# Minibinder design against a bacterial putative pterin-4-alpha-carbinolamine dehydratase

The target was a putative pterin-4-alpha-carbinolamine dehydratase from bacteria.

Target sequence: MKLEEQTCSTNIGATPLSGRQVDGLLAQVTGWFLSGREIRREFRLKDFRQAMELVNAVASLADEQGHHPDVHISYNRVTLVLTTHAIEGLSMNDFILAARINLLPNIVMTGKAA

Starting binder sequence: SDREERYDNLGGFDIRVRKDRNGDVKSIRIRPVDDRSRRRSSFSITVRHDGEEYRLPAFRRRR

In silico complex, binder last:
Amino acid sequence: MKLEEQTCSTNIGATPLSGRQVDGLLAQVTGWFLSGREIRREFRLKDFRQAMELVNAVASLADEQGHHPDVHISYNRVTLVLTTHAIEGLSMNDFILAARINLLPNIVMTGKAA
Amino acid sequence: SDREERYDNLGGFDIRVRKDRNGDVKSIRIRPVDDRSRRRSSFSITVRHDGEEYRLPAFRRRR
């Protein structure tokens, strides 16, 4: 089952995903990169309006899934940071949400990692 | 000269908005306070940039 077809769960294990699990999942989410205990994706939009449109689309998806990224907006740049704070590491929810974010129409045409 | 507005635990999120002297937004940071426990409310924040106003949802519950 593709990651983007899965749904974030409130029942996560107490232990973060292993490095081997992370490597396999990371290969499935184009443009996201590992940084410590987080996965990140950076976007450079045309202008602030498009940055806000992306953030609002991400917000709606995150609310639907019950899992939320850290969001950083600076003018036309957006950084999304996914981690599972409760376990101080990465969970399946981080990768499920990353995969779903990658399918947003706003991103299909702009998806450049820095 | 730059101003920072802070919203602590607004609907379950910490939000920081930095503005220039004209009140235009320069940056926004949104961070969930707790993945498992959030205050239950619907919020929106309006920010301004280059003479345009934008509504920023503060991550809300599913509807």
């Amino acid at each position: 089952m593709k990651l983007e077809e899965q749904t974030c769960s409130t029942n996560i294990g107490a232990t973060p995903l292993s490095g081997r699990q992370v490597d396999g999942l990371l290969a499935q989410v184009t443009g996201w990169f590992l940084s410590g205990r987080e996965i990140r994706r950076e976007f450079r939009l045309k202008d602030f309006r498009q940055a806000m449109e992306l953030v609002n689309a991400v917000a709606s998806l995150a609310d639907e899934q019950g899992h939320h990224p850290d969001v950083h907006i600076s003018y036309n740049r957006v950084t999304l940071v996914l981690t599972t704070h409760a376990i101080e590491g990465l969970s399946m929810n981080d990768f499920i949400l990353a995969a779903r974010i990658n399918l947003l129409p706003n991103i299909v045409m702009t998806g450049k990692a820095a | 000269s730059d101003r920072e507005e802070r919203y602590d635990n607004l609907g379950g999120f910490d939000i920081r908005v930095r503005k220039d002297r004209n009140g235009d937004v320069k940056s926004i940071r949104i961070r969930p306070v707790d993945d498992r426990s959030r205050r239950r409310s619907s919020f929106s924040i309006t920010v301004r940039h280059d003479g345009e106003e934008y509504r920023l949802p503060a991550f809300r519950r599913r509807r």

All structures and binding effects described here were computed, not measured.

## The contact near target Asp63 and the paired strand

The first design, Arg60Glu, was predicted to be harmless, and the starting binder remained the baseline. Binder Arg60 had hydrogen-bonded to target Asp63 through its backbone. Glu60 kept that bond and added another to target His68, while binder Asp35 came to rest against target His85. A backbone bond does not require a particular side chain, which may explain why the charge reversal was tolerated in this setting.

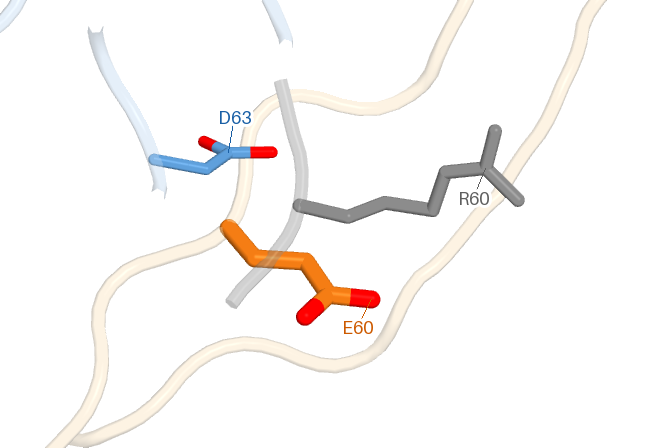
Arg60Glu beside target Asp63, with the old side chain in gray, the new one in orange and the target in blue. Here and below, any dashes link polar atoms that lie close in one sampled model; some don't hold up in repeat predictions, and the text doesn't count them.

Val25Ala + Ile30Phe + Tyr54Leu + Arg55Asn was expected to be a far weaker binder. In the baseline, binder Val25 lay against target Phe48, Ile30 paired backbone to backbone with target Val71, and Tyr54 covered target Phe48, Arg49 and Met52. Binder Arg55 only grazed target Met52 and Asn56. The variant could not be placed reliably on the target. Smaller side chains around Phe48 or a bulky ring on the paired strand could have been responsible, but the effects could not be separated.

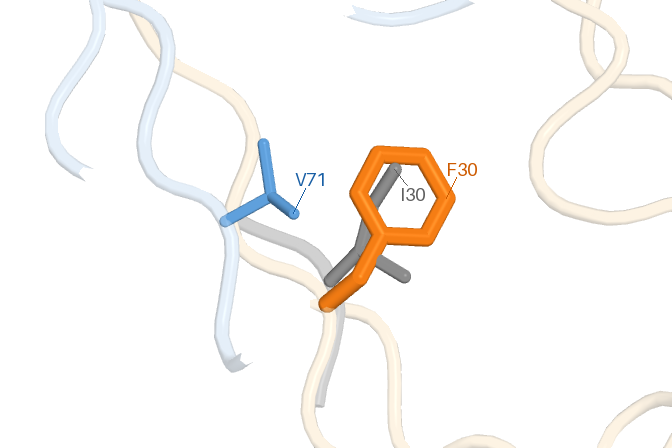
Ile30Phe, shown with target Val71.

## The target helix from Phe48 to Asp63

Leu56Ile was predicted to make no real difference and was not kept. Binder Leu56 had rested on target Met52, whereas isoleucine, which branches closer to the backbone, only brushed it. Retaining a hydrophobic side chain of the same size was apparently enough.

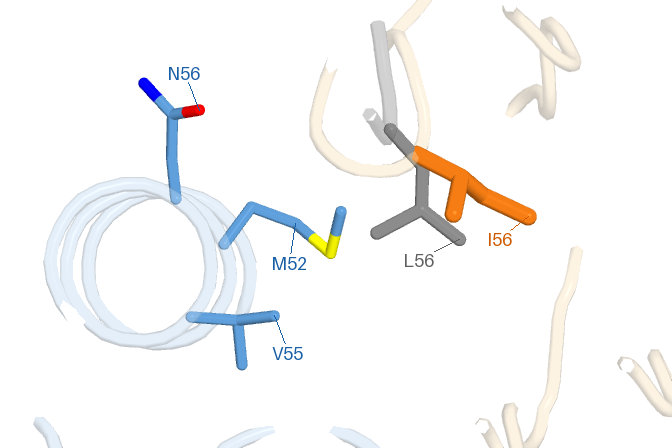
Leu56Ile among target Met52, Val55 and Asn56.

Pro57Ser was predicted to be helpful and became the baseline. Binder Pro57 had made only glancing contact with target Asn56 and Ala59, while Ser57 formed a backbone hydrogen bond to Asn56. Nearby, binder Leu56 gained contact with target Val55 and binder Arg60 with target His68, although binder Phe59 lost its packing against target Ala59. Proline has no amide hydrogen and restricts the backbone, so replacing it may have let this strand settle better along the helix.

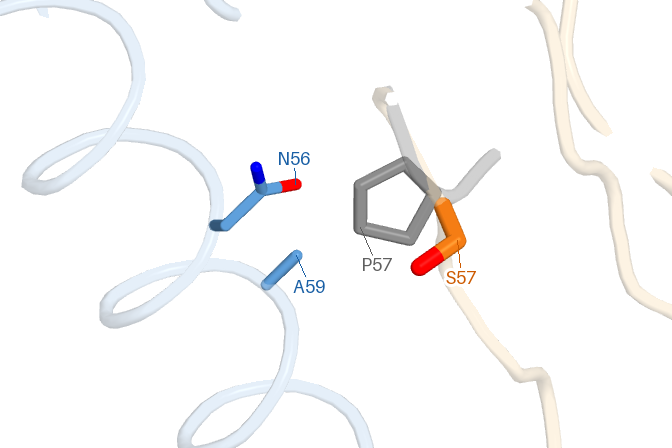
Pro57Ser next to target Asn56 and Ala59.

Adding His49Gln gave what was expected to be a stronger binder, and this mutation was also carried forward. Binder His49 had touched target Phe48 and Tyr75. Gln49 retained only Phe48, and binder Arg60 loosened its contact with target His68. These losses did not explain the gain, though a flexible glutamine may have fitted beside Phe48 more easily than a rigid ring.

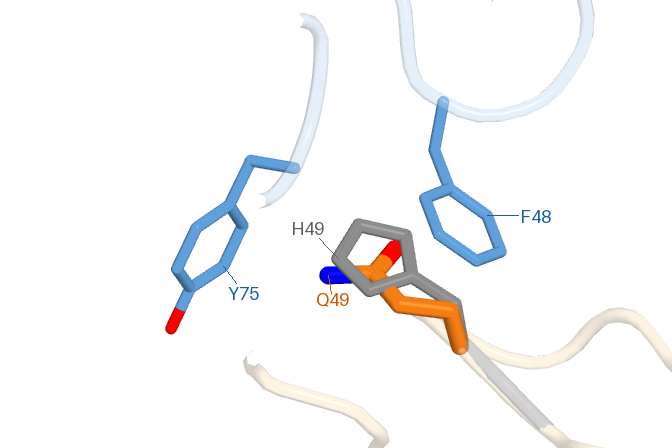
His49Gln with target Phe48 and Tyr75.

## The target's His68 loop and edge strand

Pro32Arg was predicted to be very harmful. Binder Pro32, at the end of the paired stretch, had sat against target His68 and Asp70. Arg32 instead formed a salt bridge with target Asp63, and the binder shifted. Binder Lys26 lost its packing against target Tyr75, and binder Phe59 lost the backbone hydrogen bonds it made to target Asp63 and His68 in this baseline. The new charge pair apparently could not make up for the displaced contacts.

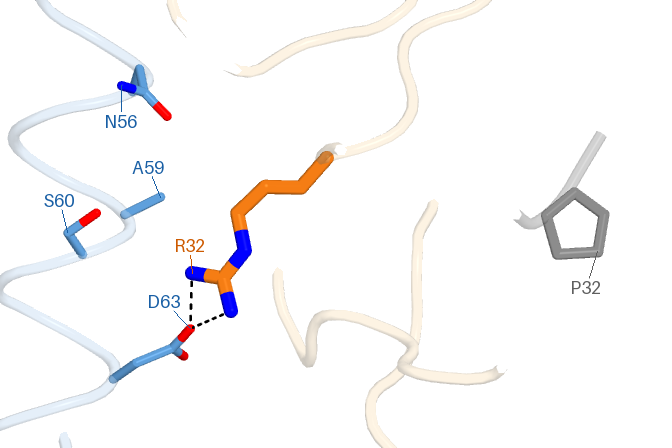
Pro32Arg with target Asn56, Ala59, Ser60 and Asp63, the old binder laid onto the new pose.

A much weaker binder was also expected from Phe59Asn. Binder Phe59 had leaned on target Asp63 while its backbone bonded to both Asp63 and His68. Asn59 preserved only the backbone bond to Asp63. The large ring probably supplied packing surface and positioned the backbone toward the loop in a way that a small polar side chain could not.

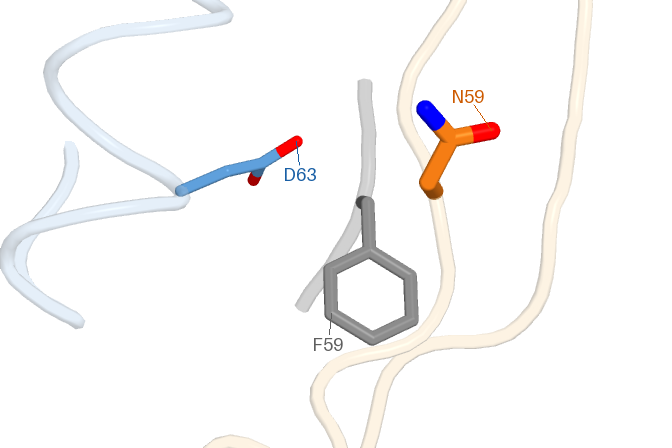
Phe59Asn beside target Asp63.

The combination Phe13Thr + Val47Tyr + Gln49Trp + Arg60Gln was predicted to be severely harmful. Beforehand, binder Phe13 lay against target His68, binder Arg60 skimmed the same residue, and binder Val47 and Gln49 both met target Phe48. Afterward, no dependable binding arrangement emerged. Larger aromatics might have crowded Phe48 while His68 lost a partner, but this design alone could not assign the cause.

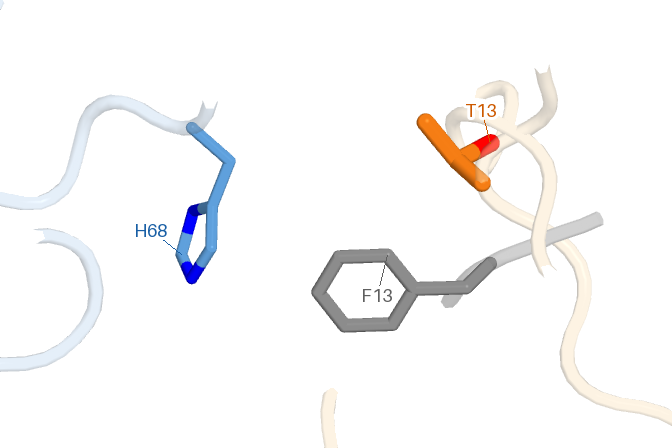
Phe13Thr near target His68, with the variant laid onto the earlier design's pose.

Lys26Arg was expected to bind about as well as the baseline and was not adopted on its own. Binder Lys26 had both packed against target Tyr75 and paired with its backbone. Arg26 made only light contact with target Ile73, Ser74 and Tyr75, which suggested that this end of the strand pairing could loosen at little cost.

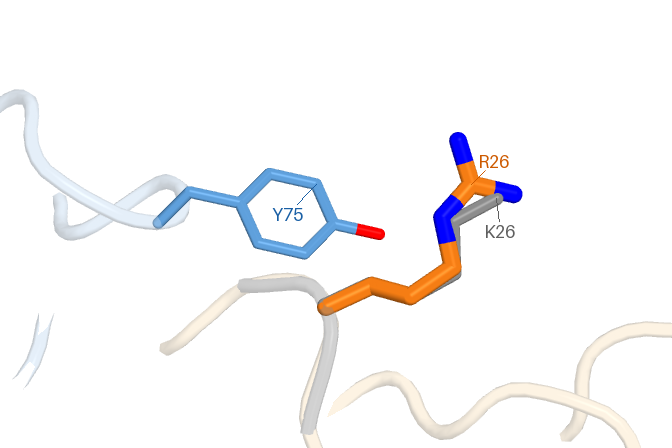
Lys26Arg alongside target Tyr75.

With Ile30Phe + Pro32Val + Leu56Met + Arg60Lys, the prediction was for a far weaker binder. The original residues had provided the backbone pairing with target Val71, packing against target His68, Asp70, Met52 and Val55, and a further light touch on His68. The binder moved, and none of the replacements held a consistent contact. Also lost were binder Lys26's packing against target Tyr75 and the backbone bonds from binder Ser57 to target Asn56 and binder Phe59 to target His68. The loss of Pro32 was a plausible contributor, given Pro32Arg, but no mutation was isolated.

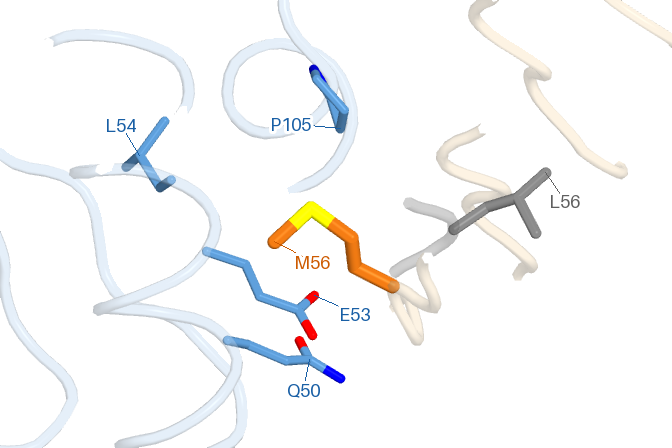
Leu56Met with target Gln50, Glu53, Leu54 and Pro105, the old binder laid onto the new pose.

Phe13Thr alone was predicted to be highly harmful. Binder Phe13 had packed against target His68, and the shorter threonine found no lasting partner. Binder Phe59 gained contacts with target Ala59, His68 and Pro69 but gave up its backbone bond to target Asp63. That rearrangement apparently could not substitute for the ring at position 13. This mutation could have accounted for the earlier combined design's decline, although that did not clear the others in it.

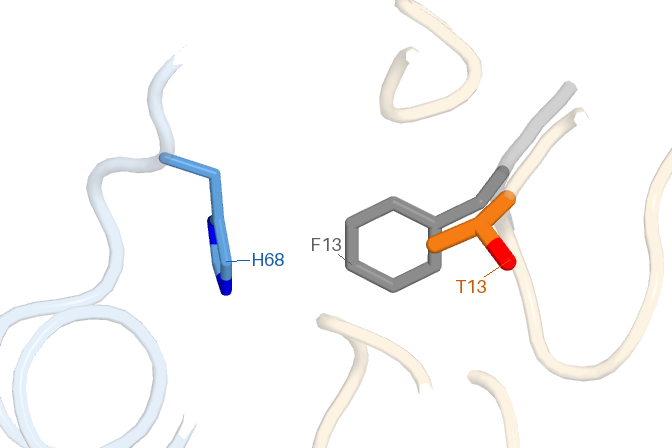
Phe13Thr beside target His68.

Arg60Gln was expected to give a weaker binder. The faint contact between binder Arg60 and target His68 gave way to an equally faint one between Gln60 and target Asp63. Neighboring binder Phe59 lost its backbone bond to His68, so the cost may have been indirect.

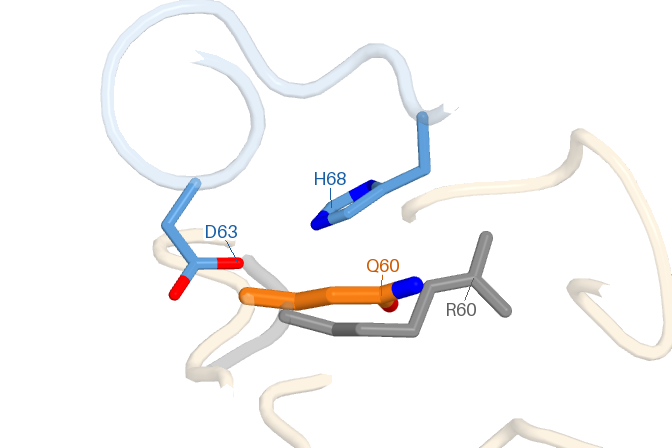
Arg60Gln with target Asp63 and His68.

Arg60Lys was likewise predicted to be harmful. Binder Lys60 lightly touched target Asp63 as well as His68, and these marginal contacts did not explain the result. Positive charge alone seemed insufficient, since lysine retained it. Glutamate had been tolerated here before Pro57Ser and His49Gln, so any preference for arginine may have depended on the surrounding sequence.

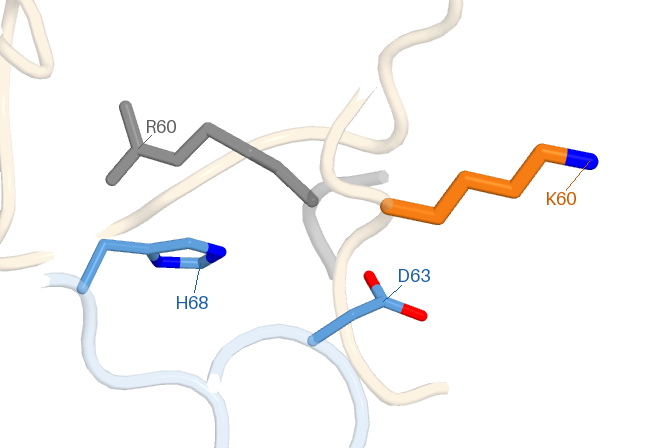
Arg60Lys with target Asp63 and His68.

## The paired strand, binder loops and the target's hydrophobic patch

Gly23Asp + Lys26Arg + Arg31Lys + Arg40Asp was predicted to be helpful, and the whole set entered the baseline. Binder loop positions 23 and 40 had no persistent contact with the target before or after. Arg26 again traded the close association with target Tyr75 for light contacts along target Ile73 to Tyr75. Binder Lys31 stayed against target Asp70 but lacked the salt bridge Arg31 had made, and binder Ser57 lost its bond to target Asn56.

The contacts offered no reason for the gain. The new aspartates reduced the positive charge of an arginine-rich binder, which might have suited its fold or its overall electrostatics. Only Lys26Arg had been tested alone, with no clear effect, so no single mutation could be credited.

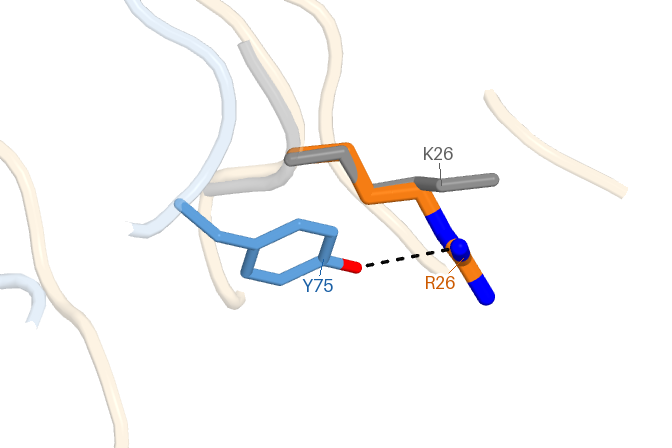
Lys26Arg, shown with target Tyr75.

On this new baseline, Leu56Ile was again predicted to be harmless and was left out. Binder Leu56 had contacted target Met52 and Val55, while Ile56 kept only Met52. Elsewhere, binder Asp35 settled against target Thr84 and His85 and hydrogen-bonded to the His85 backbone. Those additions may have offset the lost packing, or both changes may have mattered little.

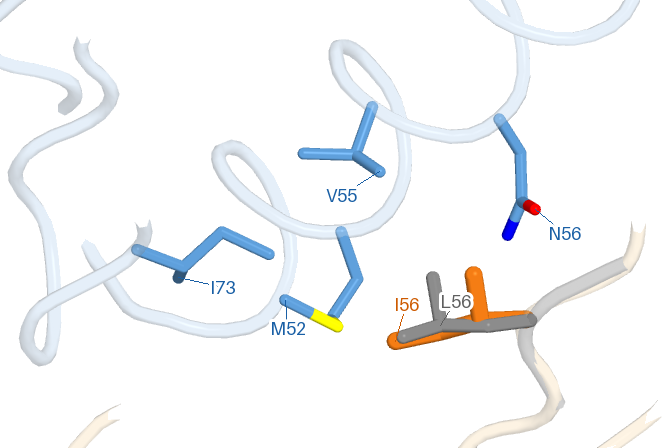
Leu56Ile among target Met52, Val55, Asn56 and Ile73.

The Gln49Val design was expected to be a much weaker binder. In this baseline, binder Gln49 reached both target Phe48 and Tyr75, but with valine the binder's position on the target became uncertain. Histidine and glutamine both extend farther and carry polar groups, so a short, branched hydrophobe may have lacked the reach or polarity this site needed.

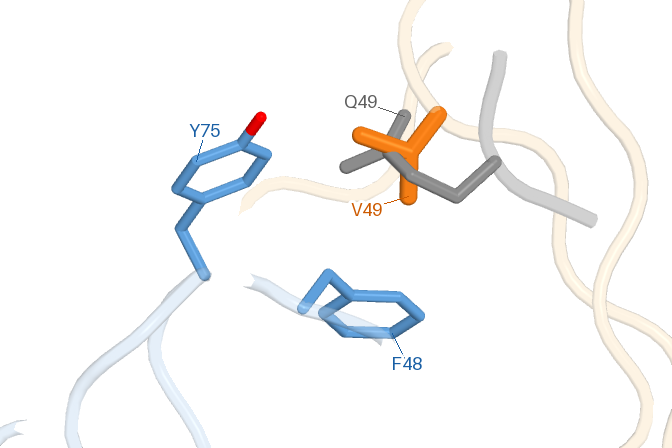
Gln49Val with target Phe48 and Tyr75.

## The interface as a whole

The best design carried Gly23Asp + Lys26Arg + Arg31Lys + Arg40Asp + His49Gln + Pro57Ser. It was expected to be a far stronger binder than the start, and its interface was modelled with confidence.

Final binder sequence: SDREERYDNLGGFDIRVRKDRNDDVRSIRIKPVDDRSRRDSSFSITVRQDGEEYRLSAFRRRR

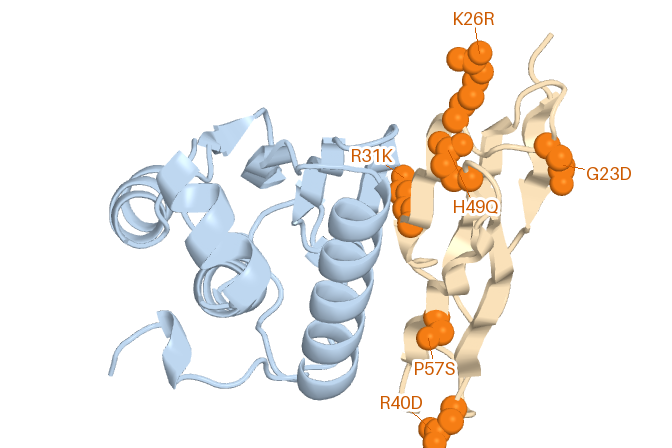
The final complex, with the target in pale blue, the binder in pale orange and the side chains that differ from the start as orange spheres.

The predictions favored a binder that paired a strand with the target's edge, through backbone bonds from binder Ile28 to target Ile73 and binder Ile30 to target Val71. Beside that strand, hydrophobic binder residues Val25, Ile28, Val47, Tyr54 and Leu56 covered the patch formed by target Phe48, Met52 and Val55. At its border, binder Glu52 formed a salt bridge with target Arg49, and the backbone of binder Arg55 bonded to target Asn56. Most of these positions were never varied alone. Among those that were, binder position 56 accepted leucine or isoleucine, position 49 did best with glutamine, and position 57 favored serine over proline.

Around target Asp63, His68 and Asp70, the predictions favored aromatic rings at binder positions 13 and 59, a compact proline at 32 and, in the later baseline tested, arginine at 60. They argued against small polar replacements for either ring, arginine at 32 and valine at 49. Ile30Phe and larger aromatics at 47 and 49 remained suspect but unproven, having appeared only in combinations predicted to bind far more weakly.